Swapping antibody residues against a phage head closure protein

The antibody covers several strands and neighbouring loops of a phage head closure protein from Prevotellamassilia timonensis, a surface that mixes hydrophobic side chains with lysines and arginines. The structures and binding effects described here are all predicted by computation, and none has been measured.

Target sequence: MRAGPMTIKLKLMQPVTTTNRYGEAHTSYKHVRTIWAEQVKMSGSRQEQVAEHFASYAALFRIRSAHPVREHWQVEQLGGYLYNVEAVEPNTRRGLLTLICSRANP

Starting antibody: VH: EVQLVESGGGLVRPGRSLRLSCTVSGFTFSRYAMSWVRQAPGKGLEWISFILNKALLYTKEYAASVKGRFTISRDDSKNIAYLQMNSLKTEDTAVYYCTRLIGDSESGYFSSGMAVWGQGTTVTVSS VL: DIQMTQSPSSLSASVGDRVTITCRTSQDVYDLLAWYQQKPGKAPKLLIFDADNLQTGVPSRFSGSGSGTVFTLTISSLQPEDFAAYYCQQGAFTPSTFGQGTRLEIK

The predicted pose of the binder on its target:
Amino acid sequence: MRAGPMTIKLKLMQPVTTTNRYGEAHTSYKHVRTIWAEQVKMSGSRQEQVAEHFASYAALFRIRSAHPVREHWQVEQLGGYLYNVEAVEPNTRRGLLTLICSRANP
Amino acid sequence: EVQLVESGGGLVRPGRSLRLSCTVSGFTFSRYAMSWVRQAPGKGLEWISFILNKALLYTKEYAASVKGRFTISRDDSKNIAYLQMNSLKTEDTAVYYCTRLIGDSESGYFSSGMAVWGQGTTVTVSS
Amino acid sequence: DIQMTQSPSSLSASVGDRVTITCRTSQDVYDLLAWYQQKPGKAPKLLIFDADNLQTGVPSRFSGSGSGTVFTLTISSLQPEDFAAYYCQQGAFTPSTFGQGTRLEIK
């Protein structure tokens, strides 16, 4: 039997707005926690729905719903890329969420 | 008092099978991920396998040295983790430790480290 | 697989000494590194997780630091019970891997 689906790790990065001494707002990101995740394989219909709104769409990640991640957060896959969270989709009654992500600064 | 107790070790010939058991007490077993680590005589530590809990879909991983031969499993109702070892080789001779990964897997947190270890059970594979 | 190299491989020291053990990884493992102590005939005991977090019940003379590819375990004032083998372990990537160990002996 293949390994189960929760085989990747994501660093959850929360946006934090700071103001420099010139009064300019600057968004940086704080590492909140690292979590287990599944990279979800896109289906044809799901690819079409996502592509309609996100030309640079790069990844779907499934995670436990207990985490506070939402739109405008970033996630970093260990050994992979940094992503912007574009949408959060409640997926099932199993306590899971799907993160719809684009590459950050490709 | 948190305890992990391994059993099922012994002396076997190459090609045979053994099943190790890890009996757990003192914590809510179903909330935690479990792992097996071995140590050959006079050698360092080698990670073998882990199994996540139900909340993380019982996800399993194996070291390349045992993949296809060893199977990790758990029975949450009995508080037991298992390691089924098939096609044993002399290189599998070691003390086998059952471990609990650090952190609460129910929420999906990941943290490095194995917080709790059993005393180990010895497996000797020789002809 | 990620190679883990500890230095020194063995070390002699006296009670009261400050000791530092280094673990180098072949790839960036972020802060996902753990340290263990093992006495002869006993199971390993977790000391430090996630590079610098002290495990519950471990004396405060133990500390960890580092990130990325270089990590250290420091014992600030050795006690008689600290003479043992020490192992680092990366948990960032599968397969999880351990260093070859450092044996700390009484001088």
């Amino acid at each position: 039997m293949r390994a189960g689906p929760m085989t990747i790790k994501l660093k959850l990065m929360q946006p934090v707005t700071t103001t420099n001494r010139y009064g300019e707002a600057h968004t940086s990101y704080k590492h909140v926690r690292t979590i287990w995740a599944e990279q979800v394989k896109m289906s044809g219909s799901r690819q079409e729905q996502v592509a309609e709104h996100f030309a640079s769409y790069a990844a779907l990640f499934r995670i436990r719903s207990a985490h506070p991640v939402r739109e405008h957060w970033q996630v970093e896959q260990l050994g992979g890329y940094l992503y912007n969270v574009e949408a959060v989709e409640p997926n099932t009654r199993r306590g899971l969420l799907t993160l719809i992500c684009s590459r950050a600064n490709p | 008092e948190v305890q992990l107790v391994e059993s099922g070790g012994g002396l076997v010939r190459p090609g045979r099978s053994l099943r190790l058991s890890c009996t757990v007490s003192g914590f809510t077993f179903s909330r935690y991920a479990m792992s097996w680590v071995r140590q050959a005589p006079g050698k360092g530590l080698e990670w073998i396998s882990f199994i996540l809990n139900k909340a993380l879909l019982y996800t399993k991983e194996y070291a390349a040295s045992v993949k296809g031969r060893f199977t990790i499993s758990r029975d949450d109702s009995k508080n037991i983790a298992y390691l089924q070892m098939n096609s044993l080789k002399t290189e599998d001779t070691a003390v086998y430790y059952c471990t609990r990964l650090i952190g609460d897997s129910e929420s999906g947190y990941f943290s490095s480290g194995m917080a709790v270890w059993g005393q180990g059970t010895t497996v000797t594979v020789s002809s | 697989d990620i190679q883990m190299t500890q230095s020194p491989s063995s070390l002699s020291a006296s009670v009261g000494d400050r000791v530092t053990i280094t673990c180098r990884t072949s790839q960036d493992v972020y802060d996902l590194l753990a340290w263990y102590q093992q006495k002869p005939g006993k199971a390993p005991k977790l000391l430090i997780f996630d590079a610098d977090n002290l495990q519950t019940g471990v004396p405060s003379r133990f500390s960890g630091s580092g990130s990325g590819t270089v990590f250290t375990l420091t014992i600030s004032s050795l006690q008689p019970e600290d003479f043992a083998a020490y192992y680092c372990q990366q948990g960032a990537f599968t397969p999880s891997t351990f260093g070859q160990g450092t044996r700390l002996e009484i001088k």

Numbering runs sequentially along each chain. Antibody residues are marked heavy or light, and unmarked ones belong to the target. Each round compares a swap with the reference, the best design so far.

1. What comes of changing heavy phenylalanine 110 to tyrosine? This CDR-H3 residue lies against Lys9, Thr34, Ile35 and Trp36 and shares a backbone hydrogen bond with Thr34. The swap is predicted to be helpful and enters the reference. Those contacts persist, and heavy Lys60 gains a backbone bond with Ala3. The added hydroxyl may suit this partly polar patch, though it shows no bond of its own.

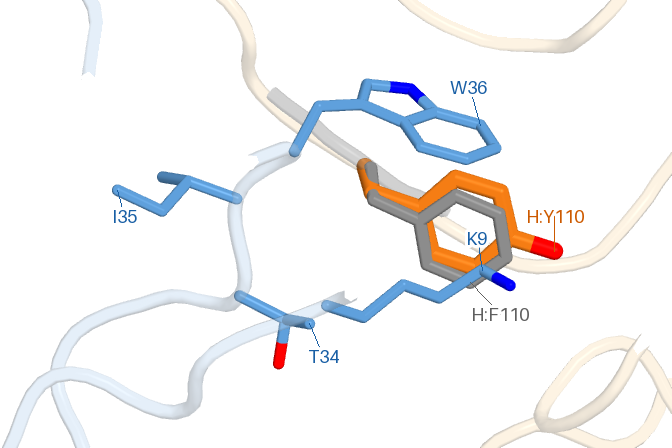
Heavy phenylalanine 110 to tyrosine beside Lys9, Thr34, Ile35 and Trp36, with the old side chain gray, the new one orange and the target blue. Each close-up shows one of several predicted models, with close polar atoms joined by dashes; the description keeps to bonds found in a majority of the models.

2. How does heavy tyrosine 110 to leucine fare on that same patch from Lys9 to Trp36? It is expected to reduce affinity, so tyrosine stays. Leucine reaches the same residues, but heavy Glu106 loses a backbone hydrogen bond to Arg64. A flat ring may fit here more closely than a branched chain.

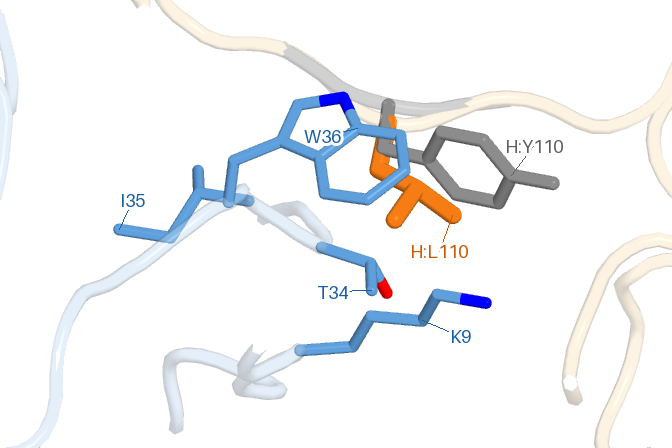
Heavy tyrosine 110 to leucine, with Lys9, Thr34, Ile35 and Trp36.

3. What about heavy serine 107 to valine, where the CDR-H3 backbone hydrogen-bonds to His67? The prediction is harmless, and the reference stands. Valine keeps the bond and adds contact with Ala66, suggesting that the backbone does the useful work.

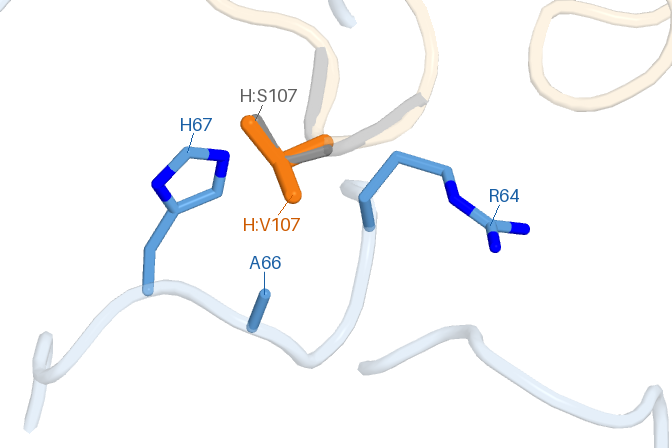
Heavy serine 107 to valine, with Arg64, Ala66 and His67.

4. What happens on changing heavy phenylalanine 50 to isoleucine, in CDR-H2 against Trp36? Affinity is expected to stay about level, and phenylalanine remains. Isoleucine also meets Trp36, so hydrophobic bulk seems sufficient without a ring.

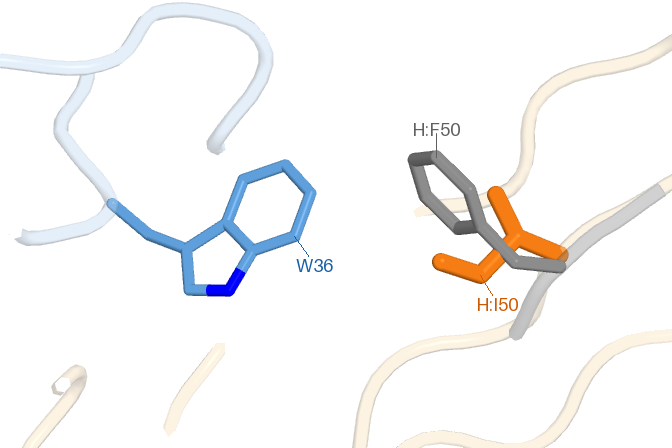
Heavy phenylalanine 50 to isoleucine, with Trp36.

5. How does the design respond to light tyrosine 30 to alanine? This CDR-L1 tyrosine rests against Lys11 and Leu78 and hydrogen-bonds to the Gly79 backbone. The swap is predicted to be very harmful and is dropped. Alanine only grazes Leu78. Heavy Thr59 and heavy Glu61 pick up contacts with Pro5 and Thr7 respectively, while heavy Lys60 loses its Ala3 bond. Removing both ring and hydroxyl probably costs the light chain an anchor.

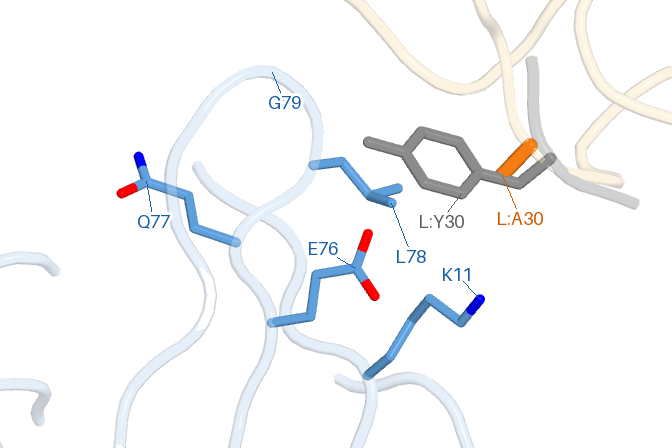
Light tyrosine 30 to alanine, with Lys11, Leu78 and Gly79.

6. What follows from heavy leucine 56 to phenylalanine, where CDR-H2 nestles among Met6, Trp36 and Arg64? A large reduction in affinity is expected, so leucine stays. Phenylalanine retains only Trp36, heavy Ala55 loses its contact and backbone bond with Arg64, and heavy Leu57 leaves Met6. The ring seems to fit poorly and unsettle the loop.

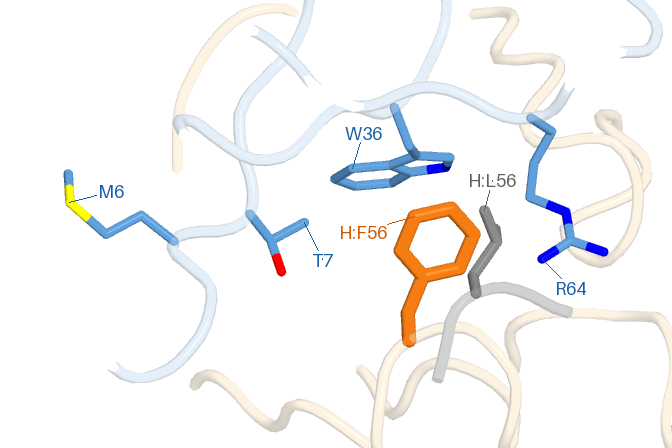
Heavy leucine 56 to phenylalanine, with Met6, Trp36 and Arg64.

7. What does heavy tyrosine 109 to glutamate do? This CDR-H3 tyrosine touches Arg33 and His67 and hydrogen-bonds to the arginine. The swap is expected to enhance affinity and joins heavy Tyr110 in the reference. Glutamate lies along Arg33 and forms a salt bridge with it. Pairing opposite charges probably outweighs losing the His67 contact and that of heavy Tyr110 with Ile35.

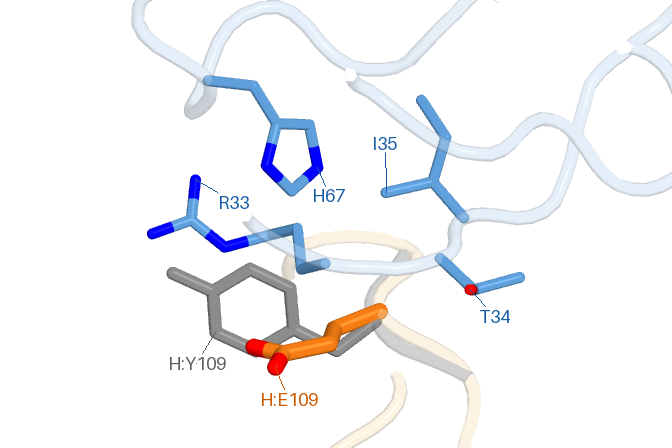
Heavy tyrosine 109 to glutamate, with Arg33 and His67.

8. What is the effect of heavy glycine 108 to isoleucine, where CDR-H3 makes a backbone-to-backbone hydrogen bond with Trp36? It is predicted to be harmful and is set aside. Isoleucine instead touches Arg33 and bonds to it through the backbone. The Trp36 bond disappears, as do those from heavy Glu106 to Arg64 and heavy Ser107 to His67. A side chain here may force the loop out of position.

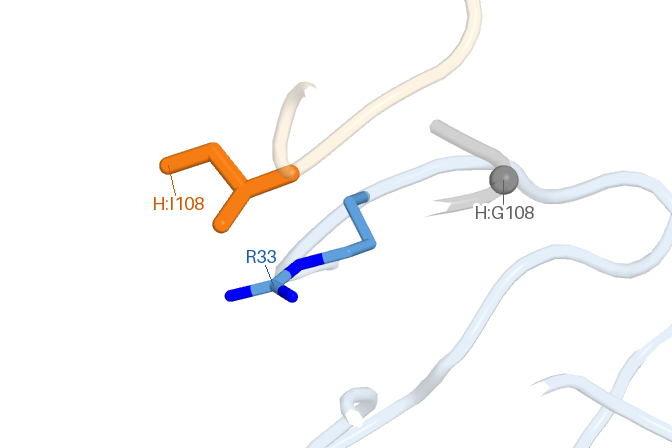
Heavy glycine 108 to isoleucine, with Arg33 and the old antibody laid onto the new pose.

9. And heavy glycine 108 to aspartate, at that same backbone link to Trp36? Affinity is expected to fall, so glycine remains. Aspartate forms a salt bridge with Arg64, but the Trp36 bond goes, along with the backbone bonds from heavy Ala55 and heavy Glu106 to Arg64. The new charge pair apparently cannot repay the close backbone approach that glycine allows.

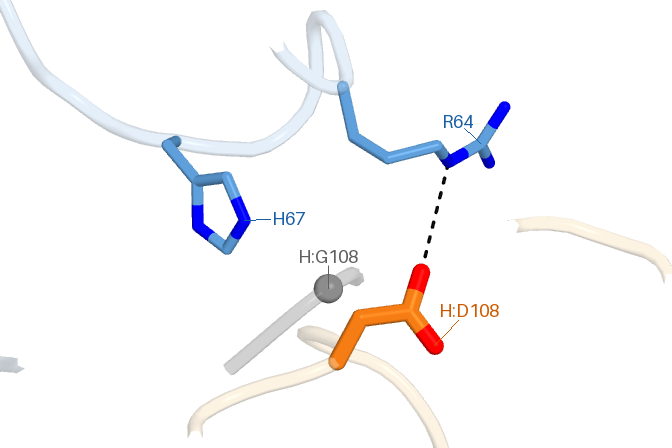
Heavy glycine 108 to aspartate, with Arg64 and His67.

10. How does light glycine 91 to asparagine turn out, at a CDR-L3 position that only brushes Lys9? The swap is predicted to be harmful and is not kept. Asparagine's contact with Lys9 is just as faint, so the contacts leave this result unexplained.

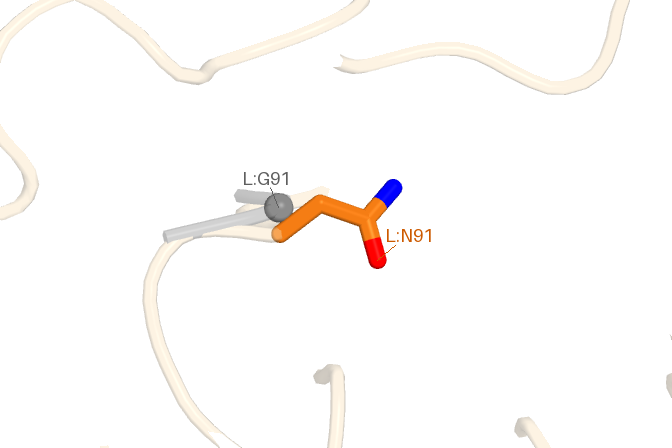
Light glycine 91 to asparagine, with no target residue near enough to draw.

11. What results from heavy tyrosine 110 to serine? The tyrosine now touches Lys9, Thr34 and Trp36, with its backbone bonded to Thr34. Reduced affinity is expected, and the reference holds. Serine keeps these contacts, reaches Ile35 and hydrogen-bonds to Lys9, whose backbone partner on the antibody shifts from light Ala92 to light Gly91. A small polar group probably cannot replace the ring's broad surface.

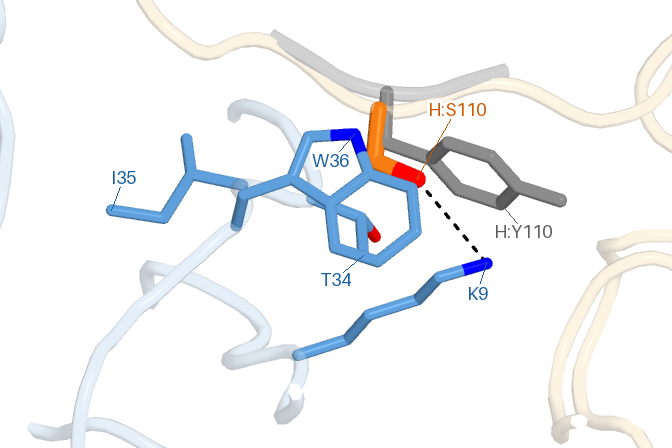
Heavy tyrosine 110 to serine, with Lys9, Thr34, Ile35 and Trp36.

12. What of light tyrosine 30 to methionine, where the ring meets Lys11 and Leu78 and the hydroxyl bonds to Gly79? This is predicted to be very harmful, so tyrosine stays. Methionine still touches Lys11 and Leu78 but makes no Gly79 bond. Since alanine lacks it too, that bond looks important, though ring shape may also count.

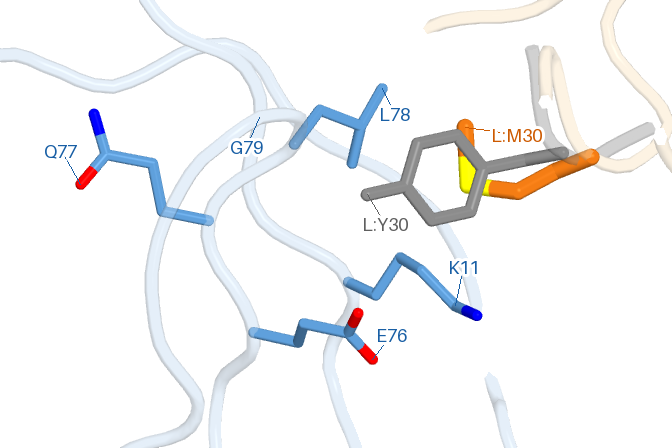
Light tyrosine 30 to methionine, with Lys11, Leu78 and Gly79.

13. How does heavy leucine 56 to tyrosine sit among Met6, Trp36 and Arg64? It is expected to reduce affinity sharply and is discarded. Tyrosine reaches the same residues, yet heavy Ala55 loses its hold on Arg64 and heavy Thr59 its hydrogen bond to the Met6 backbone. As with phenylalanine, the ring likely displaces its neighbours.

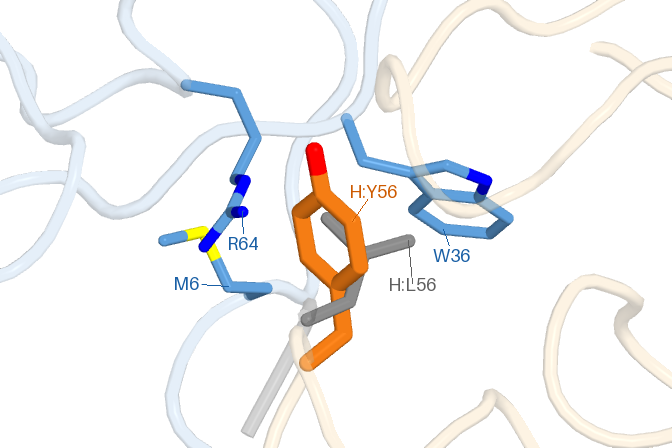
Heavy leucine 56 to tyrosine, with Met6, Trp36 and Arg64.

14. Where does heavy tyrosine 110 to tryptophan lead, against Lys9, Thr34 and Trp36? The prediction is very harmful, and tyrosine is retained. The local contacts survive, although heavy Glu106 loses its Arg64 bond. The double ring may be too large, but the contacts alone do not account for so steep a drop.

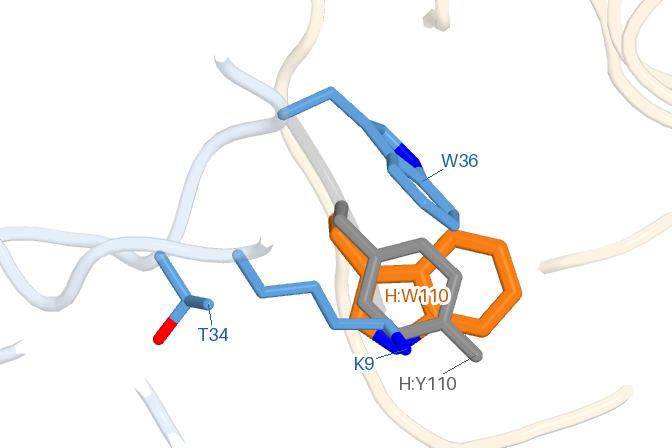
Heavy tyrosine 110 to tryptophan, with Lys9, Thr34 and Trp36.

15. What happens with heavy glutamate 106 to serine, where the CDR-H3 backbone bonds to Arg64? The swap is predicted to be harmless, with no gain to carry forward. Serine merely skims Arg64, so this bond seems dispensable, and its loss probably does not explain the earlier declines.

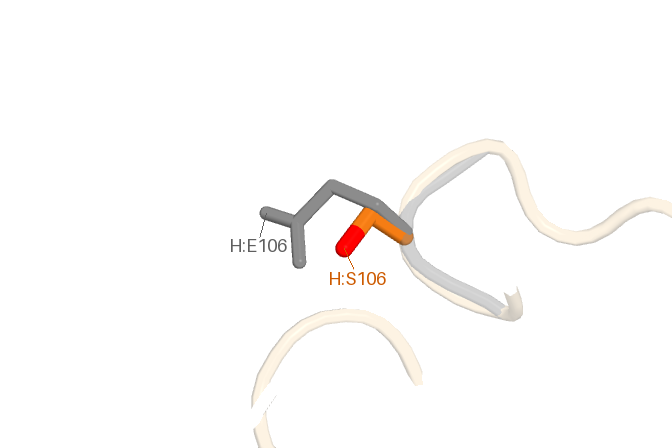
Heavy glutamate 106 to serine, with no target residue near enough to draw.

16. What about heavy serine 112 to alanine, a CDR-H3 position without lasting target contact? Little change in affinity is expected, and serine stays. Alanine makes no stable contact either, which likely explains the indifference.

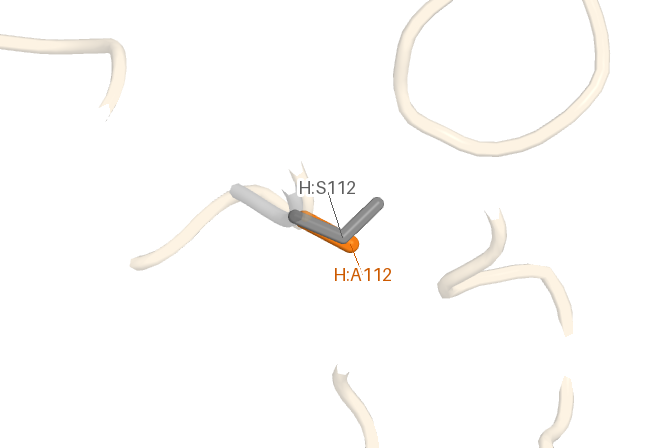
Heavy serine 112 to alanine, with no target residue near enough to draw.

The best design is the reference from round 7, combining heavy phenylalanine 110 to tyrosine with heavy tyrosine 109 to glutamate. It is expected to bind far better than the starting antibody, and its modelled interface carries moderate confidence.

Final antibody: VH: EVQLVESGGGLVRPGRSLRLSCTVSGFTFSRYAMSWVRQAPGKGLEWISFILNKALLYTKEYAASVKGRFTISRDDSKNIAYLQMNSLKTEDTAVYYCTRLIGDSESGEYSSGMAVWGQGTTVTVSS VL: DIQMTQSPSSLSASVGDRVTITCRTSQDVYDLLAWYQQKPGKAPKLLIFDADNLQTGVPSRFSGSGSGTVFTLTISSLQPEDFAAYYCQQGAFTPSTFGQGTRLEIK

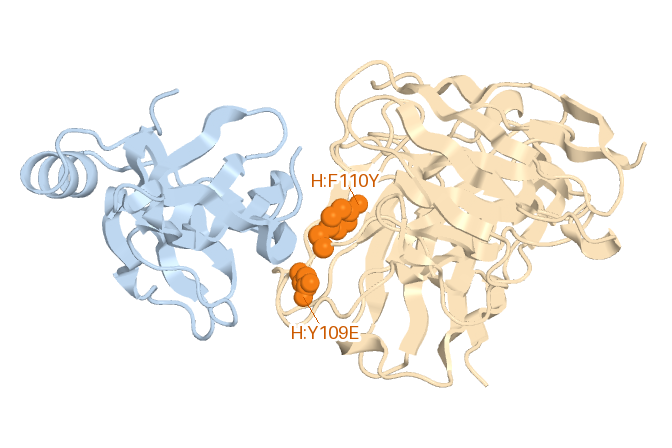
The final complex, with the target pale blue, the antibody pale orange and the changed side chains as orange spheres.

On this target, the predictions favor leucine at heavy 56 among Met6, Trp36 and Arg64, and tyrosine at light 30 to cover Lys11 and Leu78 while bonding to Gly79. In CDR-H3 they favor glycine at heavy 108 for the backbone bond with Trp36, an acidic side chain at heavy 109 facing Arg33, and tyrosine at heavy 110 against Lys9, Thr34 and Trp36. Heavy 50 accepts either hydrophobic residue tried, and heavy 106, 107 and 112 tolerate their swaps.

The predictions argue most strongly against aromatic rings at heavy 56, tryptophan at heavy 110 and giving up the tyrosine at light 30. They also disfavor leucine or serine at heavy 110 and replacing the glycines at heavy 108 and light 91, even where heavy 108 could gain a salt bridge.